The binder covers a helical surface where acidic and basic side chains lie among aromatic ones. This surface belongs to the target, a YhcG N-terminal domain-containing protein from Eubacteriales, and the binder is an antibody Fv. Every structure here is a model, and every effect on binding is computed from those models rather than measured.

Target sequence: MADREVGFVVNDEYKAWIETIKSKIKHSQIKASVKVNYEMLDLYWDIGRDIVAKQKHAKWGDAFLTTMSRDLKKTFPNMSGFSVQNLKSIRYWYRFYNSDENGLQAVSQFAV

Starting Fv: VH: EVQLQESGPSLVKPSQTLSLTCSVTGDSITSSDWSWIRKFPGNKLEYMGYITSFGTTFYHPSLKSRISITRDTSKNQYYLQLNSVTTEDTATYYCASKRPYVWGAGTTVTVSS VL: DIVLTQSPATLSVTPGDSVSLSCRASQSVLQMLHWYQQKSHESPRLLIKYISQPQSGIPSRFSGSGSGTDFTLSINSVETEDFGMYFCQQGIKFPFTFGGGTKLEIK

Backbone model:
Amino acid sequence: MADREVGFVVNDEYKAWIETIKSKIKHSQIKASVKVNYEMLDLYWDIGRDIVAKQKHAKWGDAFLTTMSRDLKKTFPNMSGFSVQNLKSIRYWYRFYNSDENGLQAVSQFAV
Amino acid sequence: EVQLQESGPSLVKPSQTLSLTCSVTGDSITSSDWSWIRKFPGNKLEYMGYITSFGTTFYHPSLKSRISITRDTSKNQYYLQLNSVTTEDTATYYCASKRPYVWGAGTTVTVSS
Amino acid sequence: DIVLTQSPATLSVTPGDSVSLSCRASQSVLQMLHWYQQKSHESPRLLIKYISQPQSGIPSRFSGSGSGTDFTLSINSVETEDFGMYFCQQGIKFPFTFGGGTKLEIK
């Protein structure tokens, strides 16, 4: 049974788009570390960019982020950081950087 | 293994359009971000722009009025178009990927009468 | 745009020497500083990503260090295959930028 998000219906455009995000995650070489994982931060930056771009072009409301969170958690169950709240934070920080302000401070706020 | 190969003319006349193709093998162009980077005489590198796995483009501000990056997912190729070239566009042009971090061999383009 | 300044422009050395190449950024690039090698008639090759993380297959004599705005690529005991151009590149803010390069050449 497919779950439906309020205000968002999964379509072929979303299915194609989410597969590109999954591919980026698969191609990342994220290793266990007690230190900040900079490859994961770089990946999150790219995901935030892709969320902003897709939401603008597809005119999707925020409800797709719940579907996205579920898909990523299902595909990568051993990874953390794909909550709806974190996806919104990643998108916000990309928007903030793209406005040419305080990029260093925003990155320091992520716990990896 | 991902491999990239540039192709296109080696000589272009001023005011014409430079068109280059990057052919990608070993992975789908929907799996990464794909860039065009050029190296001028004198070893200066310039990141011209890129196209994301879903087709969104980002262009260097100095090129924005005359650059276009496009792709054809069925051919697994992406393209550079640079309009209104001058001799200052003479450079070696590279295509490159992110994840994996791979560059093509490069193609030298001379803009001359 | 973030300007990366590399020095020296040229290093002339004998194989076996150890060298350090400098890259300085006009503003902090956090950890998003990468090093490329380009030998004559070849495309650039990524050596070190995120300041200090070597790519698979890169000889252990290459190492990177630094933070914020000041970065160093070190080559311990230069070998003849190491001669060529070295570029730093920042990946934090588009347009991504490269340093002017350091040429490593035989003395």

The prefixes H: and L: mark the binder's heavy and light chains, and unprefixed residues are the target's. Numbering is sequential along each chain. Each design is made from the running best and compared with it.

## Design 1: heavy chain 50

H:p.Tyr50Asp, in CDR-H2, leaves predicted stability about the same. The tyrosine lies against Arg49 and hydrogen-bonds to it, whereas the aspartate forms a salt bridge. Nearby, H:Phe54 gains contact with Asp50 and H:Ser53 loses its hydrogen bond to Lys24. The two ways of holding Arg49 seem comparable, and the starting Fv remains the running best.

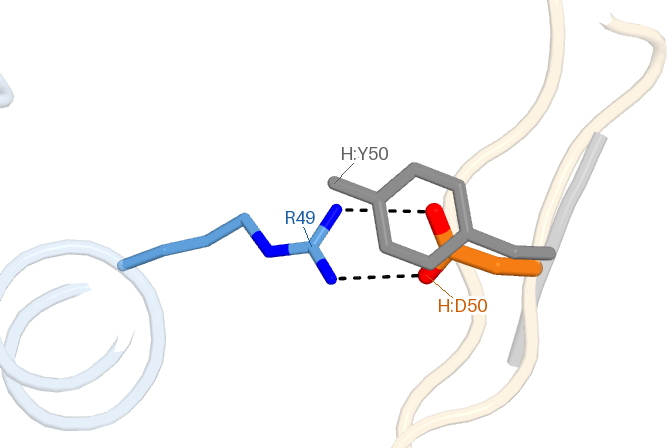
H:p.Tyr50Asp beside Arg49, with the old side chain in gray, the new one in orange and the target in blue. Here and below, any dashes link polar atoms that lie close in one sampled model; the description keeps to bonds found in a majority of the models.

## Design 2: light chain 53

L:p.Gln53Asn, in CDR-L2, is favored by the calculation. The glutamine only grazes Tyr38, but the shorter asparagine settles against it. H:Arg99 trades contacts with Ser28 and Leu43 for contact with Asp42 and a hydrogen bond to its backbone. L:Met32 reaches Trp45, while H:Lys98 loses its salt bridge to Asp42. The shorter amide may allow a snugger fit along this helix, and it is carried forward.

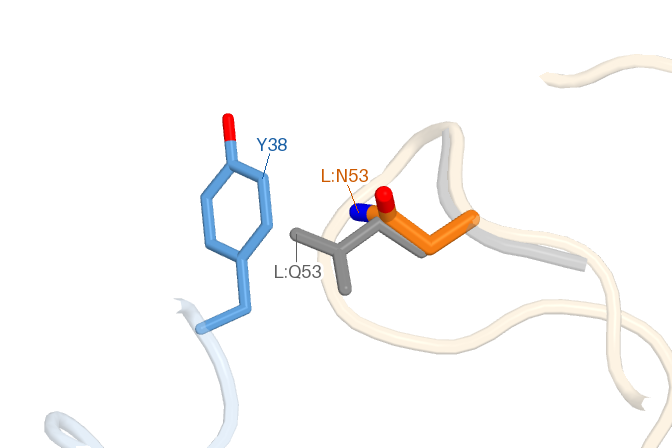
L:p.Gln53Asn beside Tyr38, with the old binder overlaid on the new pose.

## Design 3: light chain 49

The framework substitution L:p.Lys49Tyr is predicted to destabilize the complex. The lysine forms a salt bridge with Glu39, which the uncharged tyrosine merely brushes. Hydrogen bonds to Arg49, Asp42 and Trp45 also disappear elsewhere, though H:Lys98 regains its bridge to Asp42. Losing the charge pair is a likely cost, and the lysine stays.

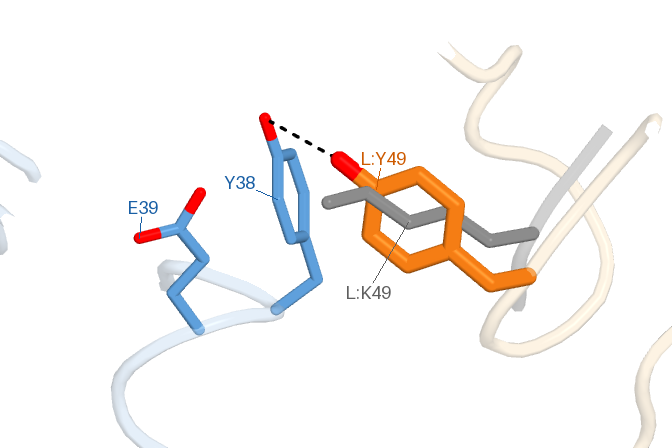
L:p.Lys49Tyr with Tyr38 and Glu39.

## Design 4: heavy chain 99

The calculation disfavors H:p.Arg99His, in CDR-H3. The arginine bridges to both Asp42 and Asp46 and hydrogen-bonds to the Asp42 backbone. Histidine is shorter and mostly neutral, so it probably cannot serve this acidic pair. The variant's placement is too uncertain to read contacts from, and arginine is retained.

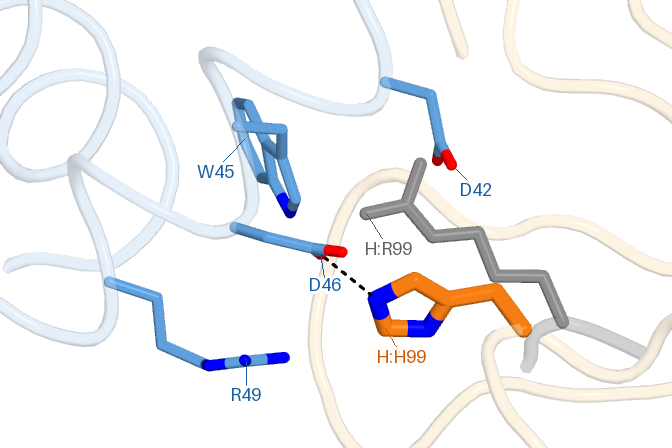
H:p.Arg99His with Asp42, Trp45, Asp46 and Arg49.

## Design 5: heavy chain 33

H:p.Asp33His, in CDR-H1, is strongly disfavored by the calculation. The aspartate pairs with Lys24 and Arg49, despite lying near the similarly charged Asp46. The histidine variant cannot be positioned reliably, but removing the negative charge presumably forfeits those salt bridges. Design 2 remains the running best.

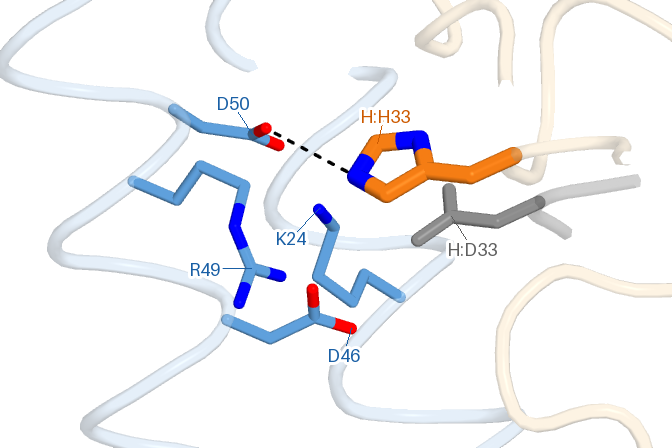
H:p.Asp33His among Lys24, Asp46, Arg49 and Asp50.

## Design 6: light chain 30 and 50

With L:p.Leu30Trp/p.Tyr50Leu, predicted stability is essentially unchanged. In CDR-L1, the larger tryptophan keeps the leucine's contacts with Trp93 and Tyr97 and adds Leu41. In CDR-L2, the new leucine still rests on Tyr38 and Asp42 but cannot make the tyrosine's hydrogen bond to Asp42. L:Lys49 gains a salt bridge to that aspartate, while H:Arg99 loses its hydrogen bond to the backbone there. Gains and losses may cancel, and neither substitution is kept.

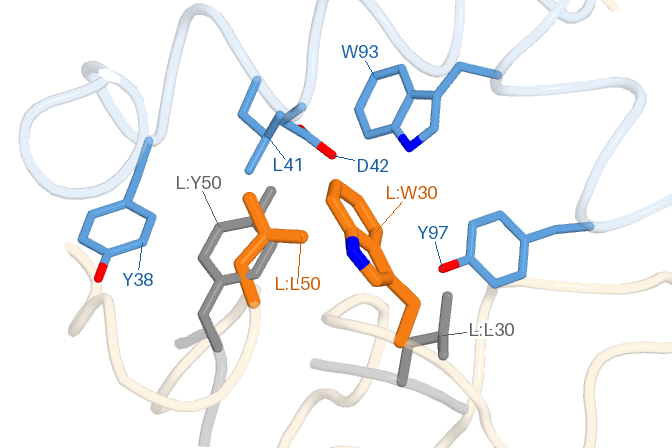
L:p.Leu30Trp/p.Tyr50Leu with Tyr38, Leu41, Asp42, Trp93 and Tyr97.

## Design 7: heavy chain 58

H:p.Phe58Met, in CDR-H2, is predicted to destabilize the complex. The phenylalanine lies against Arg49, and a flat ring may support an arginine better than a flexible methionine can. The model gives no dependable placement for the variant, so this explanation is tentative. The phenylalanine stays.

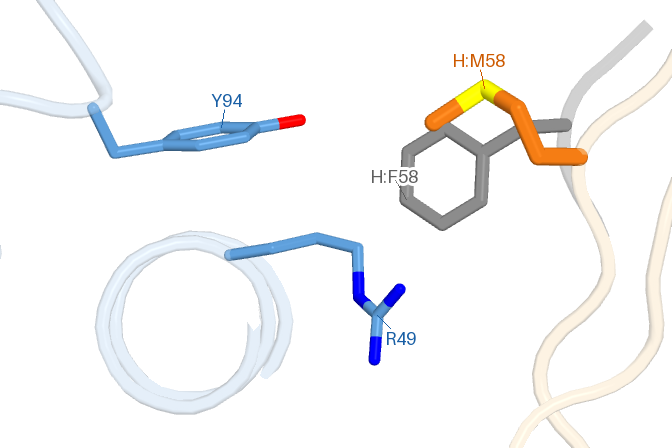
H:p.Phe58Met near Arg49 and Tyr94.

## Design 8: heavy chain 54

H:p.Phe54Trp, also in CDR-H2, is predicted to stabilize the complex. The phenylalanine touches Ala16, Trp17, Thr20 and Lys54. Tryptophan gives up Ala16, keeps the others, extends to Asp50 and Ala53, and hydrogen-bonds to Asp50. H:Ser53 also meets Thr20, while H:Thr52 leaves Arg49. A broad ring with an NH donor appears to suit this partly nonpolar, partly charged patch. This becomes the running best.

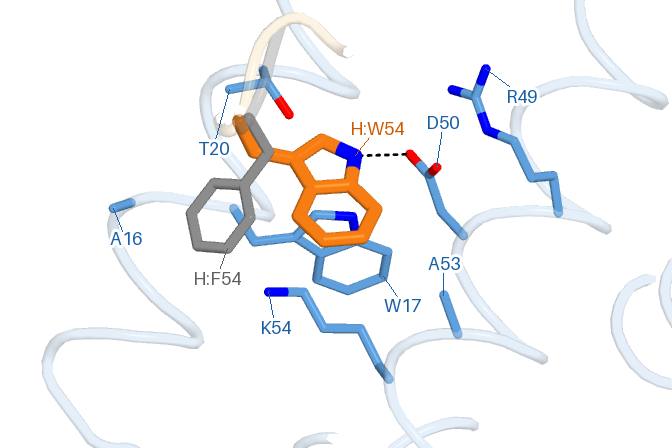
H:p.Phe54Trp with Ala16, Trp17, Thr20, Arg49, Asp50, Ala53 and Lys54.

## Design 9: light chain 92

A large predicted destabilization follows L:p.Ile92Met, in CDR-L3. The isoleucine nestles against Trp93 and Tyr97, with backbone hydrogen bonds to Trp45 and Asn98. Methionine touches Trp45 and Tyr97 but loses Trp93 and those bonds, and H:Tyr50 loses its hydrogen bond to Arg49. Isoleucine's β-branched shape may hold the loop where its backbone can bond to the target. The substitution is dropped.

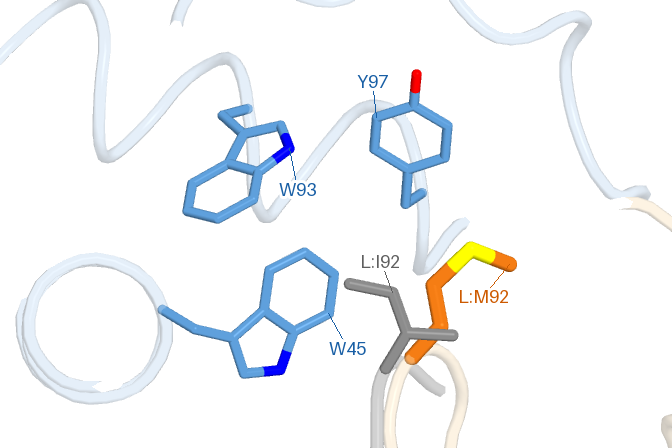
L:p.Ile92Met with Trp45, Trp93 and Tyr97.

## Design 10: heavy chain 33 and 54

The calculation strongly disfavors H:p.Asp33Glu/p.Trp54Ile. Glutamate preserves the salt bridges to Lys24 and Arg49 and stays close to Asp46. Isoleucine keeps only a contact with Asp50, giving up the tryptophan's hydrogen bond and its reach to Trp17, Thr20, Ala53 and Lys54. The binder also shifts. Lost ring surface is a plausible cost, but this design cannot separate the two substitutions, and neither is kept.

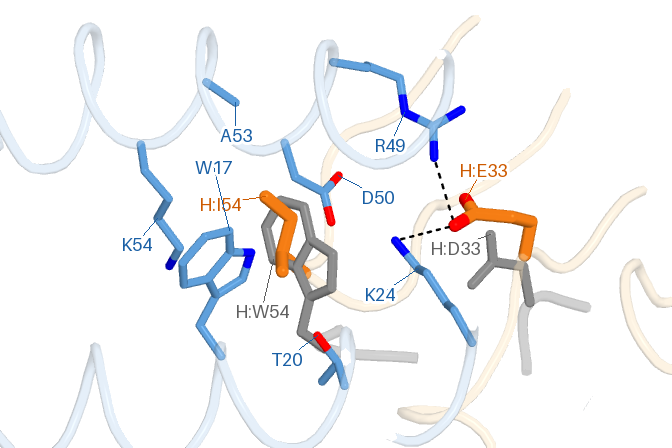
H:p.Asp33Glu/p.Trp54Ile with Trp17, Thr20, Lys24, Arg49, Asp50, Ala53 and Lys54.

## Design 11: heavy chain 50 and light chain 92

H:p.Tyr50Arg/L:p.Ile92Leu is predicted to destabilize the complex greatly. The binder adopts another orientation, in which the arginine has no lasting partner and the leucine only skims Ser108. The tyrosine's hold on Arg49 is gone, as are the isoleucine's aromatic contacts and backbone bonds. Repulsion from Arg49 and loss of β-branching could each contribute. Design 8 remains the running best.

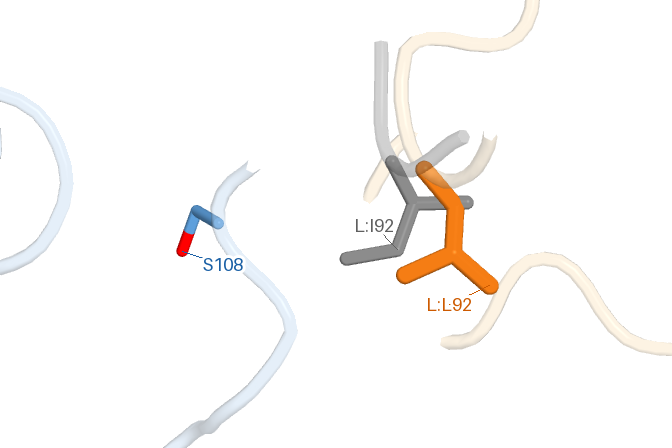
L:p.Ile92Leu near Ser108, with the old binder overlaid on the new pose.

## Design 12: light chain 30 and 94

L:p.Leu30Lys/p.Phe94Met is heavily disfavored by the calculation. Beforehand, the leucine touches Tyr97 and the backbone of the CDR-L3 phenylalanine bonds to Asn98. Afterward, the binder sits differently and neither new residue engages the target consistently. Lysine may be a poor match for the aromatic patch, but the contacts do not show which substitution is responsible. Both are discarded.

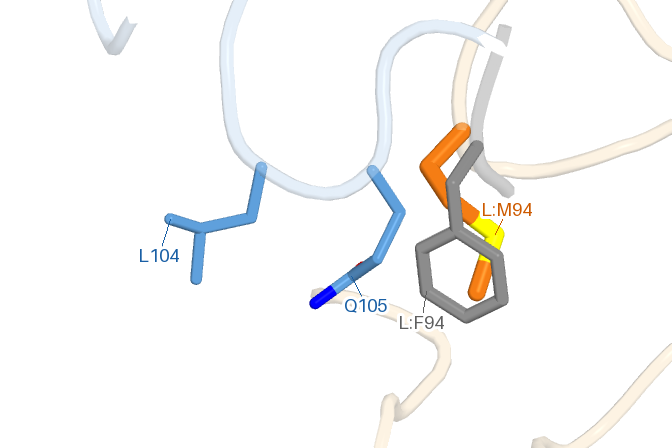
L:p.Phe94Met near Leu104 and Gln105, with the old binder overlaid on the new pose.

## Design 13: heavy chain 56 and light chain 94

The calculation favors H:p.Thr56Tyr/L:p.Phe94Glu. In CDR-H2, the threonine has no regular target partner, whereas tyrosine lies against Arg49 and Ala53 as H:Phe58 loses contact with Arg49. The glutamate keeps the backbone bond to Asn98, meets Trp45 and hydrogen-bonds to the target's Tyr94. Both side chains gain partners, so either or both may supply the benefit. The pair is carried forward.

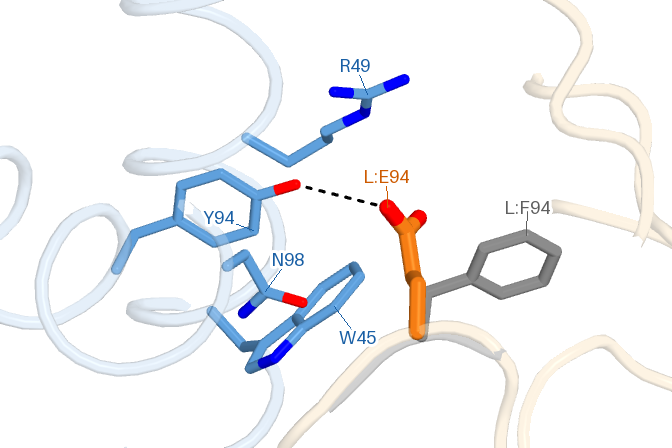
L:p.Phe94Glu with Trp45, Arg49, Tyr94 and Asn98.

## Design 14: heavy chain 31 and light chain 28

H:p.Ser31Thr/L:p.Ser28Phe, in CDR-H1 and CDR-L1, makes little difference to the calculation. The heavy-chain serine lightly touches Ser23, Lys24 and His27, and threonine sits more firmly against His27. The phenylalanine, like the serine it replaces, hardly reaches Tyr97, although L:Gln31 gains contact with Leu41. These positions seem peripheral, and the running best is unchanged.

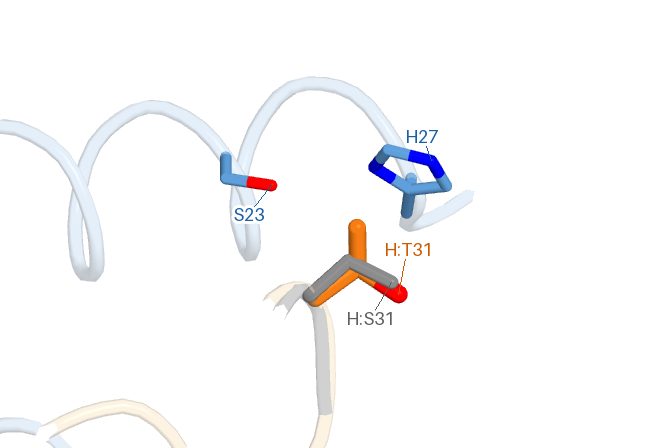
H:p.Ser31Thr beside Ser23 and His27.

## Design 15: heavy chain 33

On its own, H:p.Asp33Glu is predicted to destabilize the complex. In the running best, the aspartate bridges to Lys24 and lies near Asp46. The longer glutamate adds a bridge to Arg49 but also approaches the negatively charged Asp50. H:Arg99 gains contact with Ser28 while losing its close fit and backbone hydrogen bond at Asp42. These costs seem to outweigh the added salt bridge, and aspartate stays.

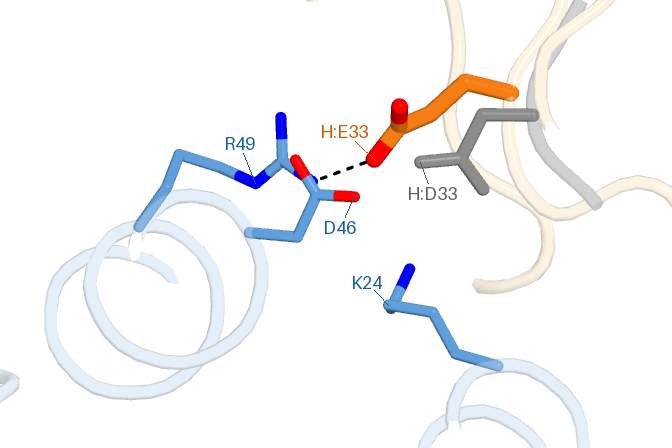
H:p.Asp33Glu with Lys24, Asp46 and Arg49.

## The resulting complex

Design 13 is the overall best, carrying H:p.Phe54Trp/p.Thr56Tyr and L:p.Gln53Asn/p.Phe94Glu. The calculation strongly favors it over the starting Fv, with moderate confidence in the modelled interface.

Final Fv: VH: EVQLQESGPSLVKPSQTLSLTCSVTGDSITSSDWSWIRKFPGNKLEYMGYITSWGYTFYHPSLKSRISITRDTSKNQYYLQLNSVTTEDTATYYCASKRPYVWGAGTTVTVSS VL: DIVLTQSPATLSVTPGDSVSLSCRASQSVLQMLHWYQQKSHESPRLLIKYISNPQSGIPSRFSGSGSGTDFTLSINSVETEDFGMYFCQQGIKEPFTFGGGTKLEIK

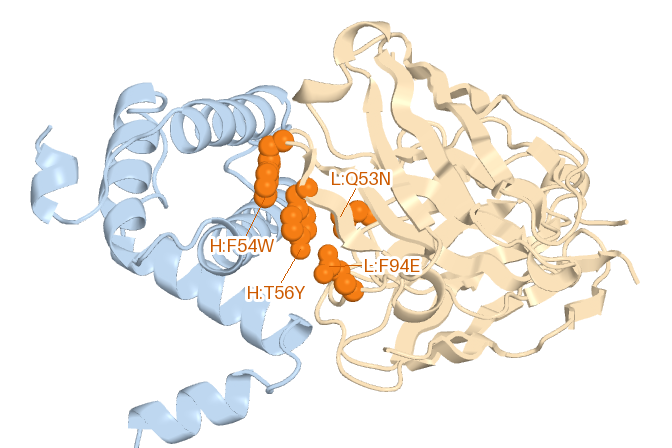
The final complex, with the target in pale blue, the binder in pale orange and side chains that differ from the start as orange spheres.

## What the target wants

The predictions favor matched charges along the helices: H:Arg99 at Asp42 and Asp46, L:Lys49 at Glu39, and a short acid, H:Asp33, at Lys24. They favor a broad, hydrogen-bonding ring, H:Trp54, between Trp17 and Asp50, and the compact amide of L:Asn53 against Tyr38.

At the aromatic patch of Trp45, Trp93 and Tyr97, they prefer β-branched L:Ile92, with its backbone bonds intact. H:Tyr56 beside Arg49 and L:Glu94 beside Tyr94 are favored as a pair. H:Phe58 is preferred to methionine, while H:Tyr50 can give way to aspartate.

The predictions argue against removing the paired charges, lengthening the acid at H:33, or replacing L:Ile92 with methionine. An added contact or salt bridge is not enough, since it can come at the expense of others across the interface.